# An antibody Fv against a Sel1 repeat protein

An exposed phenylalanine, with a tyrosine next to it, marks a leucine-rich helical face of the Sel1 domain protein from Candidatus Methanomassiliicoccus intestinalis. The starting Fv covers this face and reaches the acidic residues beside it. All structures and binding effects here are computed, not measured in a laboratory.

Target: MNFEELVKAAEEGDMNAGTTLGIMYLSGDEIAQDFEMALKYILPAAESGNEEAMFYLGGMFLNGMGVEADVAKAIEYFTIAAKAGYDSAQLLLGLAYLEGEGVEKNLETAEMWLTAAAEQGNEDAAFELENLKSLK

Starting Fv: VH: QVQLVQSGAEVKKPGASVKVSCKVSGYGMSQDNNHWVRQAPGKGLEWMGGFNPVLRFSIYAQKFQGRVTMTEDTSTDTAYMELSSLRSEDTAVYYCATSSALGRRPFRPGPWGRGTLVTVSS VL: QSALTQPPSASGSPGQSVTISCTGTSSDGNRRKPGSWYQQHPGKAPKLMIYEVSERPSGVPDRFSGSKSGNTASLTVSGLQAEDEADYYCSSFSRFTGPRVFGTGTKVTVL

The two are predicted to dock like this:
């Protein structure tokens, strides 16, 4: 689907198209990076339950992209996406609990999230899980 | 061993653009994350941007947003940093650097390139 | 907004110890925790001396040591030698937060 088709689909309420377009604006891939436009498309998709959009909205709050930086709010969005089974959010939460970033450090919780992502075939999570075991 | 080979020094006029290359070679390179740091003469190190392994795209420091683009060509293992609308205060040595990819090895900062001097003068 | 604060200079005689502090700001919370140290000689690229607070890369002498207390990391250079005269920078790297920051730098002079 080309850029013009993506815009048309997103404007017609396709939340998957909106997520893809929002990520393009967020990353600046093939189009100029624009956090305001990224938020315009990502926020409605996240509110509709799109897990990928929730993950990237969490990233926007974590880094202050088009919104004021807010780590606690970022963790809330990552947690919602992780509970819905989004493996990148599960990986990220595992790392957050492992390092105590935005949450209180908790190796048991970290292992739980990393295991969930690894069981879905997330290779980064599987490797991080192995690293975690070496710390015990 | 990972090695970072940067393109040569450049002299630019204000308002021009510069594109610095960084060829990465050695074991484990396809998974390493690239980032860019500059150092003006007599000044400290300034992070410009780099690949965010959680979000899986490059993020730029706020000071450089709108002027910088960081890209990678995986077919040649070469990273690029392009800085536009150059001013005299952009005169600096520009370093590329790597860090361990997420989930591939214990996280640590990796090696740095030798730097590329970019001089902006009128 | 975000910075890692270091003393601008430190000095010691050959054989003595020098300790450099690096403190994160509260406005960045825990995302700006210092954990790495770089040495830079004039005209050279920075060289990694310490990572993950206290770990040394292969080839770095054990007279370089790192520690942490709260939001403050410390680099200690014991048994000072002439080649230790350089600029030293702390930094934070996180697999979680992405953006990286460097300390303000400390020039170490060997007297």
């Amino acid at each position: 689907m080309n850029f013009e088709e993506l815009v048309k689909a997103a404007e017609e309420g396709d939340m998957n198209a909106g997520t893809t377009l929002g990520i393009m604006y967020l990353s600046g891939d093939e189009i100029a990076q624009d956090f305001e436009m990224a938020l315009k498309y990502i926020l409605p998709a996240a509110e509709s339950g799109n897990e990928e959009a929730m993950f990237y909205l969490g990233g926007m709050f974590l880094n202050g992209m088009g919104v004021e930086a807010d780590v606690a709010k970022a963790i809330e969005y990552f947690t919602i996406a992780a509970k819905a089974g989004y493996d990148s959010a599960q990986l990220l939460l595992g790392l957050a609990y492992l390092e105590g970033e935005g949450v209180e450090k908790n190796l048991e919780t970290a292992e739980m999230w990393l295991t969930a992502a690894a069981e879905q075939g997330n290779e980064d999570a599987a490797f991080e899980l192995e690293n975690l075991k070496s710390l015990k | 061993q990972v090695q970072l080979v940067q393109s040569g020094a450049e002299v630019k006029k204000p308002g021009a653009s510069v594109k610095v290359s960084c060829k990465v070679s050695g074991y484990g390179m396809s998974q390493d994350n690239n980032h860019w740091v500059r150092q003006a003469p007599g000044k400290g190190l300034e992070w410009m941007g780099g690949f965010n392994p959680v979000l899986r795209f490059s993020i730029y420091a706020q000071k450089f947003q709108g002027r910088v683009t960081m890209t990678e060509d995986t077919s040649t293992d070469t990273a690029y940093m392009e800085l536009s609308s150059l001013r005299s205060e952009d005169t600096a040595v520009y370093y590329c650097a790597t860090s361990s990819a997420l989930g591939r090895r214990p996280f640590r900062p990796g090696p740095w390139g030798r730097g590329t001097l970019v001089t902006v003068s009128s | 907004q975000s910075a890692l604060t270091q003393p601008p200079s430190a000095s010691g005689s050959p054989g003595q110890s020098v300790t450099i502090s690096c403190t994160g700001t509260s406005s960045d919370g825990n995302r700006r925790k210092p954990g790495s140290w770089y040495q830079q000689h004039p005209g050279k690229a920075p060289k990694l001396m310490i990572y993950e607070v206290s770990e040394r890369p292969s080839g770095v002498p054990d007279r370089f040591s790192g520690s942490k207390s709260g939001n403050t990391a410390s680099l200690t250079v014991s048994g000072l030698q002439a080649e230790d005269e350089a600029d030293y920078y702390c930094s934070s790297f996180s697999r979680f937060t992405g953006p990286r920051v460097f300390g303000t730098g400390t020039k170490v002079t060997v007297l």

Numbering is sequential along each chain, not an antibody scheme. Each mutant is built on and compared with the template, the best design so far.

## Heavy-chain Leu55→Phe

Heavy-chain Leu55, in CDR-H2, rests against target Phe55, Tyr56 and Gly59. Phenylalanine here is expected to enhance affinity. The ring keeps those partners and adds target Leu62, Phe78 and Leu92, probably filling a hydrophobic hollow more completely. This mutant becomes the template.

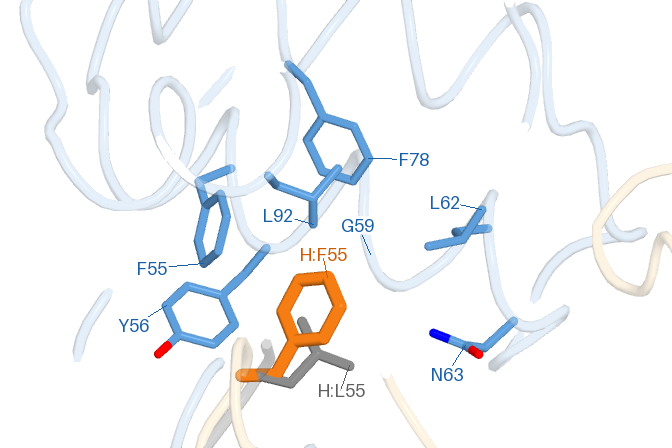
Heavy-chain Leu55→Phe near target Phe55, Tyr56 and Phe78, with old side chains gray, new ones orange and target residues blue in the close-ups. Dashes in these pictures mark polar contacts in a single prediction; the text goes by what most predictions agree on, which may be fewer bonds.

## Heavy-chain Asn33→Val + Phe57→Thr + Gly103→Ser + light-chain Phe96→Val

Heavy-chain Asn33 has no lasting contact, Phe57 covers target Leu26, Ser27, Tyr56 and Met65, and Gly103 grazes target Phe127 and Glu128. Light-chain Phe96 meets target Leu92, Leu95 and Glu101.

Predicted binding is weaker. Heavy-chain Thr57 retains only target Ser27, and Ser103 leans on target Phe127, while light-chain Val96 keeps both leucines. Lost packing at 57 is a plausible cause, though the edits are not separated here.

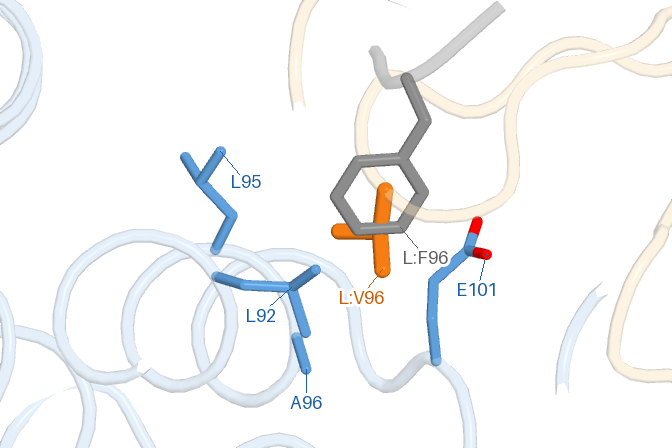
Light-chain Phe96→Val beside target Leu92, Leu95 and Glu101.

## Heavy-chain Phe55→Ser + Ile59→Leu + Arg105→Leu + light-chain Asp28→Lys

Heavy-chain Phe55 fills the hollow, Ile59 touches target Asn63, and Arg105 touches target Asn131. Light-chain Asp28 has no regular partner. The mutant is expected to be a much weaker binder, and no reliable complex emerges. Putting a small polar serine in the hollow is the likeliest problem, but the other edits may contribute.

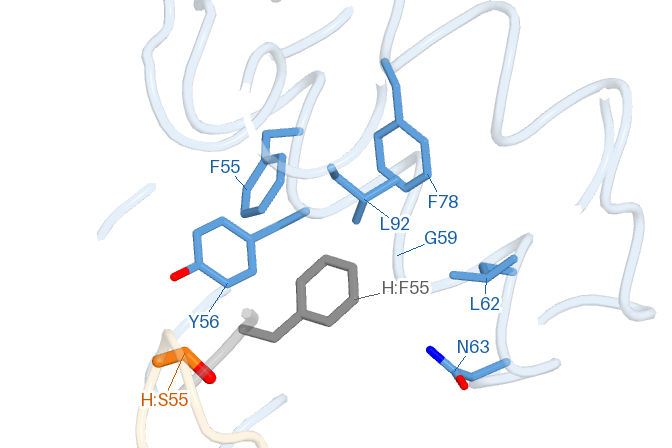
Heavy-chain Phe55→Ser, laid onto the template's pose, near target Phe55, Tyr56 and Phe78.

## Heavy-chain Phe57→His + light-chain Arg95→Gln

Heavy-chain Phe57 lies on the patch around target Leu26, while light-chain Arg95 forms salt bridges with target Glu99 and Glu128. The pair is predicted to diminish binding sharply, leaving the Fv's placement uncertain. Histidine is more polar than phenylalanine and glutamine lacks arginine's charge, so either could be responsible.

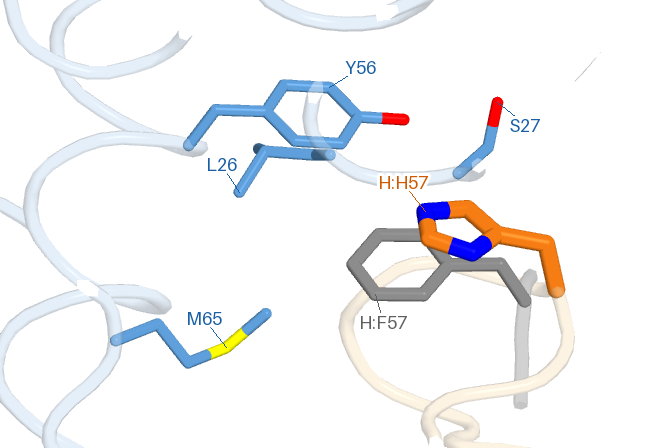
Heavy-chain Phe57→His with target Leu26, Tyr56 and Met65.

## Heavy-chain Ile59→Tyr + light-chain Asp28→Arg

Heavy-chain Ile59 sits against target Asn63, and light-chain Asp28 makes no consistent contact. Predicted binding is far weaker. Yet the tyrosine reaches target Phe35 and Met65, and the arginine pairs with target Glu68. These contacts do not explain the loss.

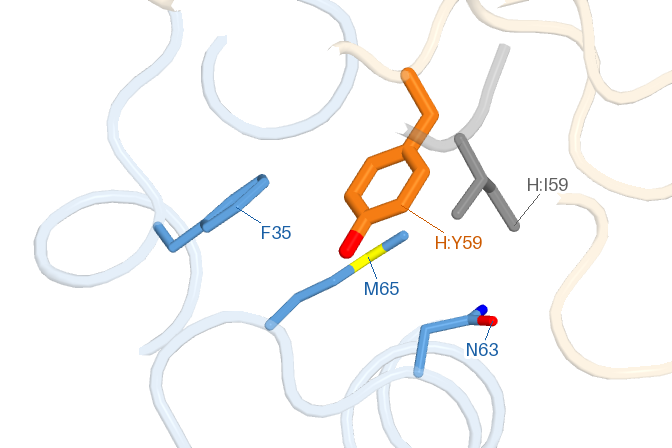
Heavy-chain Ile59→Tyr near target Phe35, Asn63 and Met65.

## Heavy-chain Phe57→Thr

Here the ring spanning target Leu26, Ser27, Tyr56 and Met65 is the only residue changed. The edit is expected to reduce affinity. Threonine reaches just Ser27, and although heavy-chain Ile59 picks up target Met65, the patch apparently needs broader nonpolar cover. This edit could account for the earlier loss in the mutant that included it.

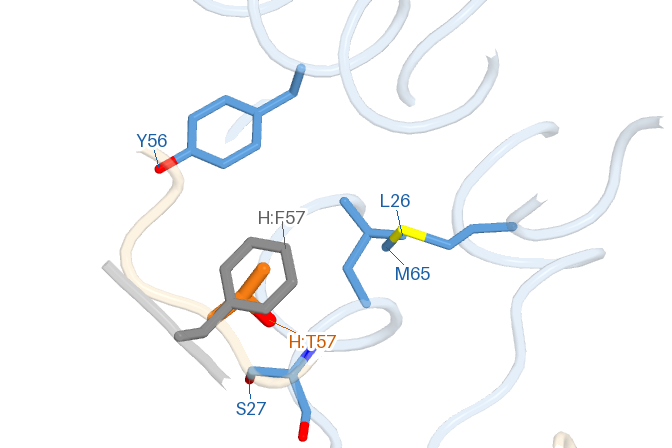
Heavy-chain Phe57→Thr with target Leu26, Ser27, Tyr56 and Met65.

## Heavy-chain Leu102→Phe + light-chain Phe96→His

Heavy-chain Leu102 skims target Leu91, Leu95, Asp124 and Glu128, and light-chain Phe96 contacts target Leu92, Leu95 and Glu101. The mutant is expected to be a far weaker binder.

The new phenylalanine settles on target Leu91, Leu92 and Leu95, while histidine keeps only Leu95. The Fv shifts, and heavy-chain Phe55 loses target Phe78. Added bulk or a polar ring among the leucines may disturb the fit.

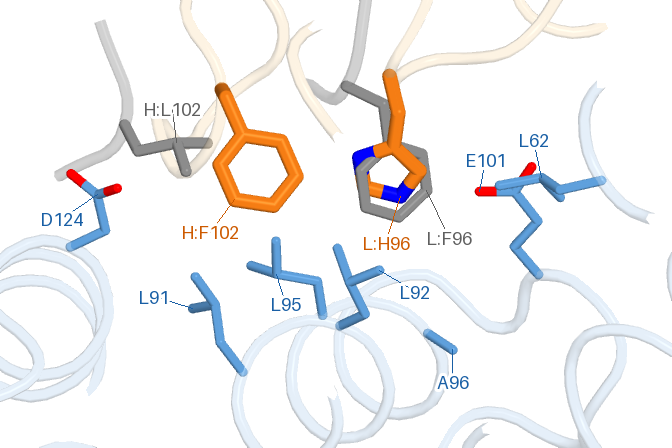
Heavy-chain Leu102→Phe + light-chain Phe96→His around target Leu91, Leu92 and Leu95.

## Heavy-chain Val54→Ala + Arg56→Tyr

Heavy-chain Val54 touches target Phe55 and Leu92, whereas Arg56 has no stable partner in this template. These edits are predicted to diminish binding. Alanine keeps only target Leu92, and tyrosine merely brushes target Ser88 and Asp124. Thinner packing or the removal of positive charge near an acidic surface could explain it.

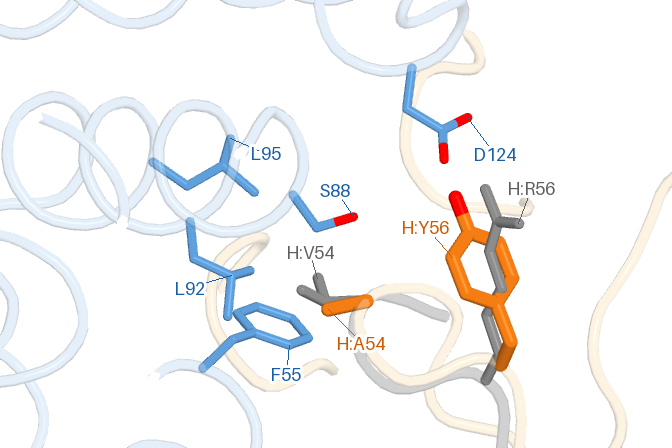
Heavy-chain Val54→Ala + Arg56→Tyr near target Phe55, Leu92 and Asp124.

## Heavy-chain Gly103→Leu + light-chain Lys33→Tyr

Heavy-chain Gly103 lies lightly against target Phe127 and Glu128, and light-chain Lys33 hydrogen-bonds to the backbone of target Gly100. Predicted binding is about the same, so the template stays. The new leucine takes over target Leu95 from light-chain Phe96, and the tyrosine finds no steady partner. Gains and losses may cancel.

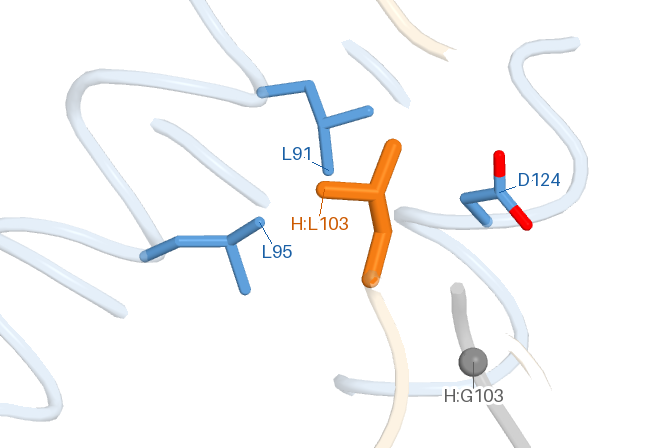
Heavy-chain Gly103→Leu near target Leu91, Leu95 and Asp124, with the old binder laid onto the new pose.

## Heavy-chain Gly103→Arg + light-chain Phe96→Val

Heavy-chain Gly103 offers only slight contact with target Phe127 and Glu128, while light-chain Phe96 lies on target Leu92, Leu95 and Glu101. Together the edits are predicted to boost binding, and both enter the template.

Arginine forms salt bridges with target Glu123 and Asp124 and lies along Phe127. Valine preserves all three of the ring's contacts with less bulk. Either edit could supply the gain.

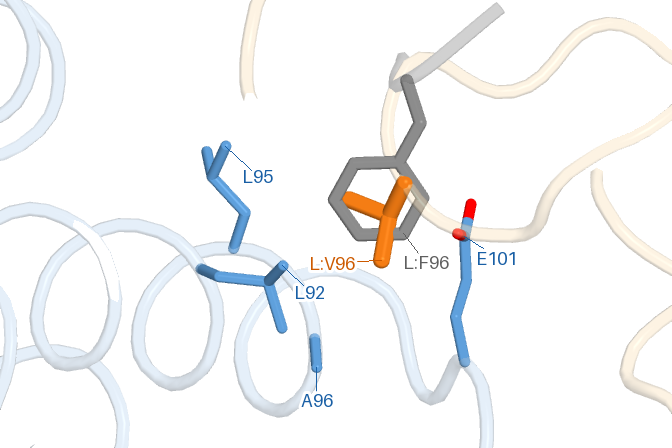
Light-chain Phe96→Val against target Leu92, Leu95, Ala96 and Glu101.

## Heavy-chain Phe57→Ser + Arg103→Ser + light-chain Gly29→Val + Thr97→Ser

Heavy-chain Phe57 covers the target's Leu26 patch, and Arg103 pairs with target Glu123 and Asp124. Light-chain Gly29 has no steady contact, and Thr97 grazes target Leu62 and Glu101. The combination is expected to reduce affinity greatly.

Heavy-chain Ser57 holds only target Ser27, Arg103's salt bridges vanish, and Phe55 loses a backbone hydrogen bond to target Tyr56. The uncovered patch echoes the threonine result and probably contributes.

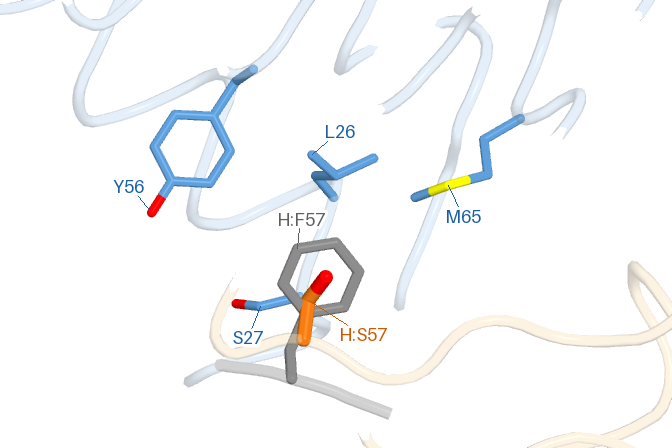
Heavy-chain Phe57→Ser with target Leu26, Ser27, Tyr56 and Met65.

## Heavy-chain Arg103→Gly

This reversion removes the side chain that engages target Glu123, Asp124 and Phe127. Predicted binding is essentially unchanged, and the template keeps arginine. Glycine makes a backbone hydrogen bond to target Glu128, and heavy-chain Leu102 gains target Leu95.

The salt bridges thus seem dispensable, perhaps because water competes for these charges. That points to light-chain Phe96→Val as the main source of the earlier gain.

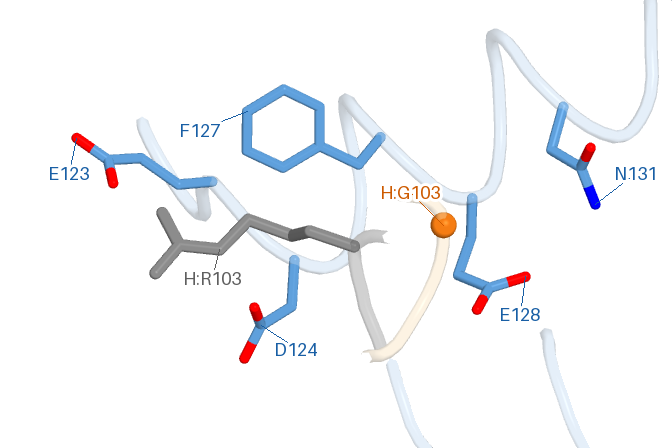
Heavy-chain Arg103→Gly near target Glu123, Asp124, Phe127 and Glu128.

## Heavy-chain Phe57→Trp + light-chain Thr97→Asn

Heavy-chain Phe57 spans target Leu26, Ser27, Tyr56 and Met65, and light-chain Thr97 just reaches target Leu62 and Glu101. This mutant is expected to be a weaker binder. Tryptophan trades target Ser27 for Gly59, asparagine remains peripheral, and heavy-chain Phe55 loses target Leu62. The larger ring may crowd its neighbor, though its effect is not isolated.

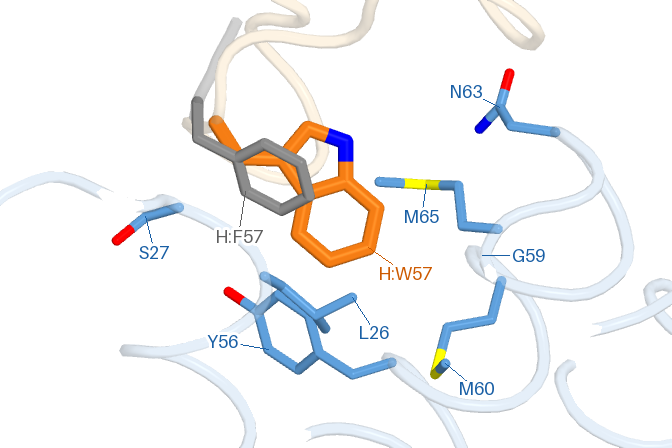
Heavy-chain Phe57→Trp near target Leu26, Tyr56, Gly59 and Met65.

## Heavy-chain Arg105→Gly + light-chain Ser94→Gly

Heavy-chain Arg105 pairs with target Glu128 and touches Phe127 and Asn131, while light-chain Ser94 hydrogen-bonds to target Glu101. Predicted binding holds roughly level, and neither edit is kept. Both glycines make only faint contact, but light-chain Arg95 and Val96 gain backbone hydrogen bonds to target Glu101, which may compensate.

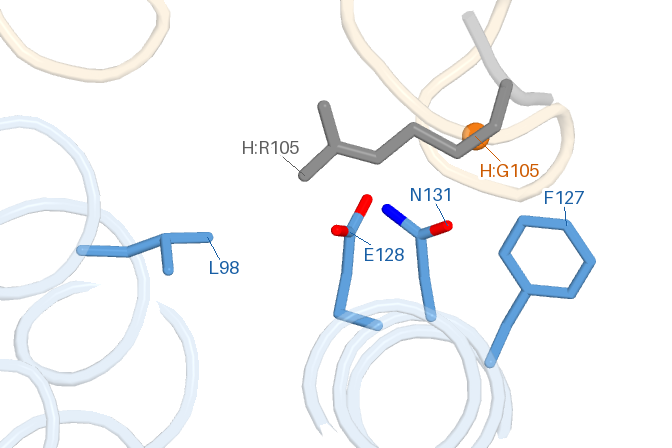
Heavy-chain Arg105→Gly near target Phe127, Glu128 and Asn131.

## Heavy-chain Phe57→Leu + light-chain Val96→Gln

Heavy-chain Phe57 lies across the target's Leu26 patch, and light-chain Val96 contacts target Leu92, Leu95 and Glu101. The edits are predicted to diminish binding severely.

Leucine misses target Leu26 and Met65, glutamine retains only target Leu95, and light-chain Arg95 loses its salt bridge to target Glu99. Weakening two nonpolar contacts at once probably outweighs a new bridge between light-chain Arg31 and target Glu101.

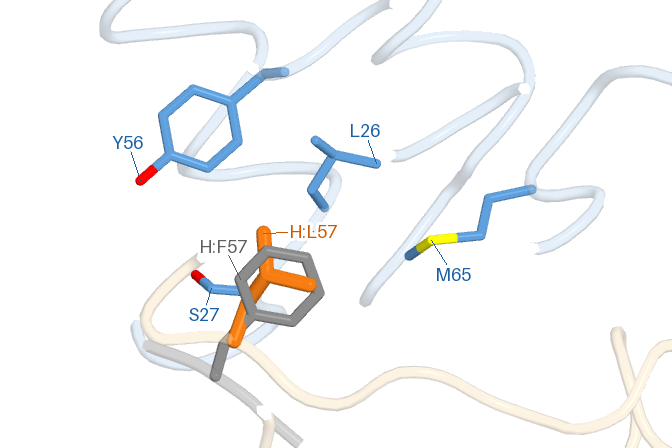
Heavy-chain Phe57→Leu with target Leu26, Ser27, Tyr56 and Met65.

## Heavy-chain Val54→Ile + Leu102→Arg + Arg103→Gly + Pro106→Arg

In the heavy chain, Val54 touches target Phe55 and Leu92, Leu102 touches target Asp124, and Arg103 pairs with target Glu123 and Asp124. Pro106 has no lasting contact. Predicted binding is stronger, and this mutant becomes the template.

Heavy-chain Arg106 forms a salt bridge with target Asp124 and rests on Phe127, while Arg105 now hydrogen-bonds to target Ser88 and Asp124. Heavy-chain Ile54 makes only light contact, and Arg102 and Gly103 make none that persists. A rearranged, more positive CDR-H3 may suit this acidic edge, but no single edit can be credited.

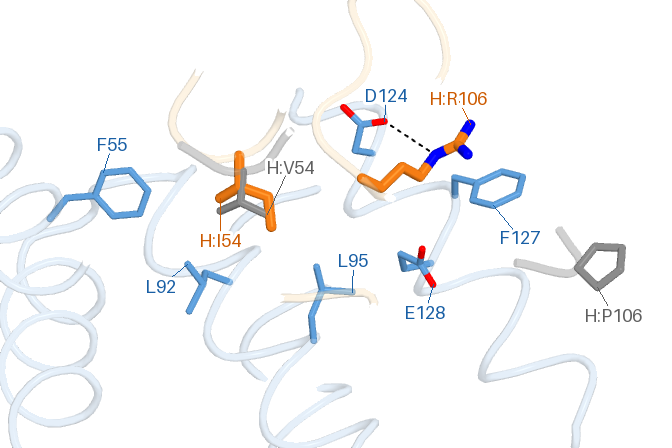
Heavy-chain Val54→Ile + Pro106→Arg near target Phe55, Leu92, Asp124 and Phe127.

## What the target wants

That last mutant is the best design overall and is expected to be a much stronger binder than the start, with a confidently modelled interface. It carries heavy-chain Val54→Ile + Leu55→Phe + Leu102→Arg + Pro106→Arg and light-chain Phe96→Val.

Final Fv: VH: QVQLVQSGAEVKKPGASVKVSCKVSGYGMSQDNNHWVRQAPGKGLEWMGGFNPIFRFSIYAQKFQGRVTMTEDTSTDTAYMELSSLRSEDTAVYYCATSSARGRRRFRPGPWGRGTLVTVSS VL: QSALTQPPSASGSPGQSVTISCTGTSSDGNRRKPGSWYQQHPGKAPKLMIYEVSERPSGVPDRFSGSKSGNTASLTVSGLQAEDEADYYCSSFSRVTGPRVFGTGTKVTVL

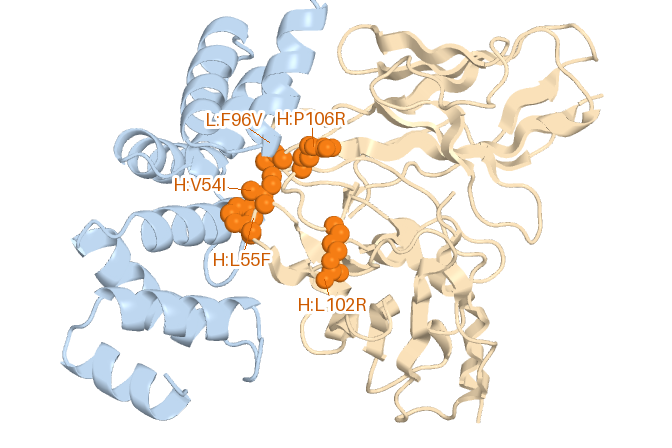
The whole final complex, with the target pale blue, the binder pale orange and side chains that differ from the start as orange spheres.

The predictions favor two phenylalanines in CDR-H2. Heavy-chain Phe55 fills the hollow lined by target Phe55, Tyr56, Leu62, Phe78 and Leu92, and Phe57 covers target Leu26, Tyr56 and Met65. Every mutant replacing either ring has weaker predicted binding, although only threonine at 57 is tested alone.

At light-chain 96, a compact nonpolar side chain such as valine appears to suit target Leu92 and Leu95. Around this core, the models favor arginines facing the acids: light-chain Arg95 toward target Glu99 and Glu128, and heavy-chain Arg104 and Arg106 toward target Glu123 and Asp124. Individual CDR-H3 salt bridges appear replaceable.

The predictions argue against small or polar residues at heavy-chain 55 and 57, and against polar ones at light-chain 96. They also give no reason to add bulk simply for more contacts, since mutants with aromatics at heavy-chain 59 or 102, each alongside another edit, are expected to bind far more weakly.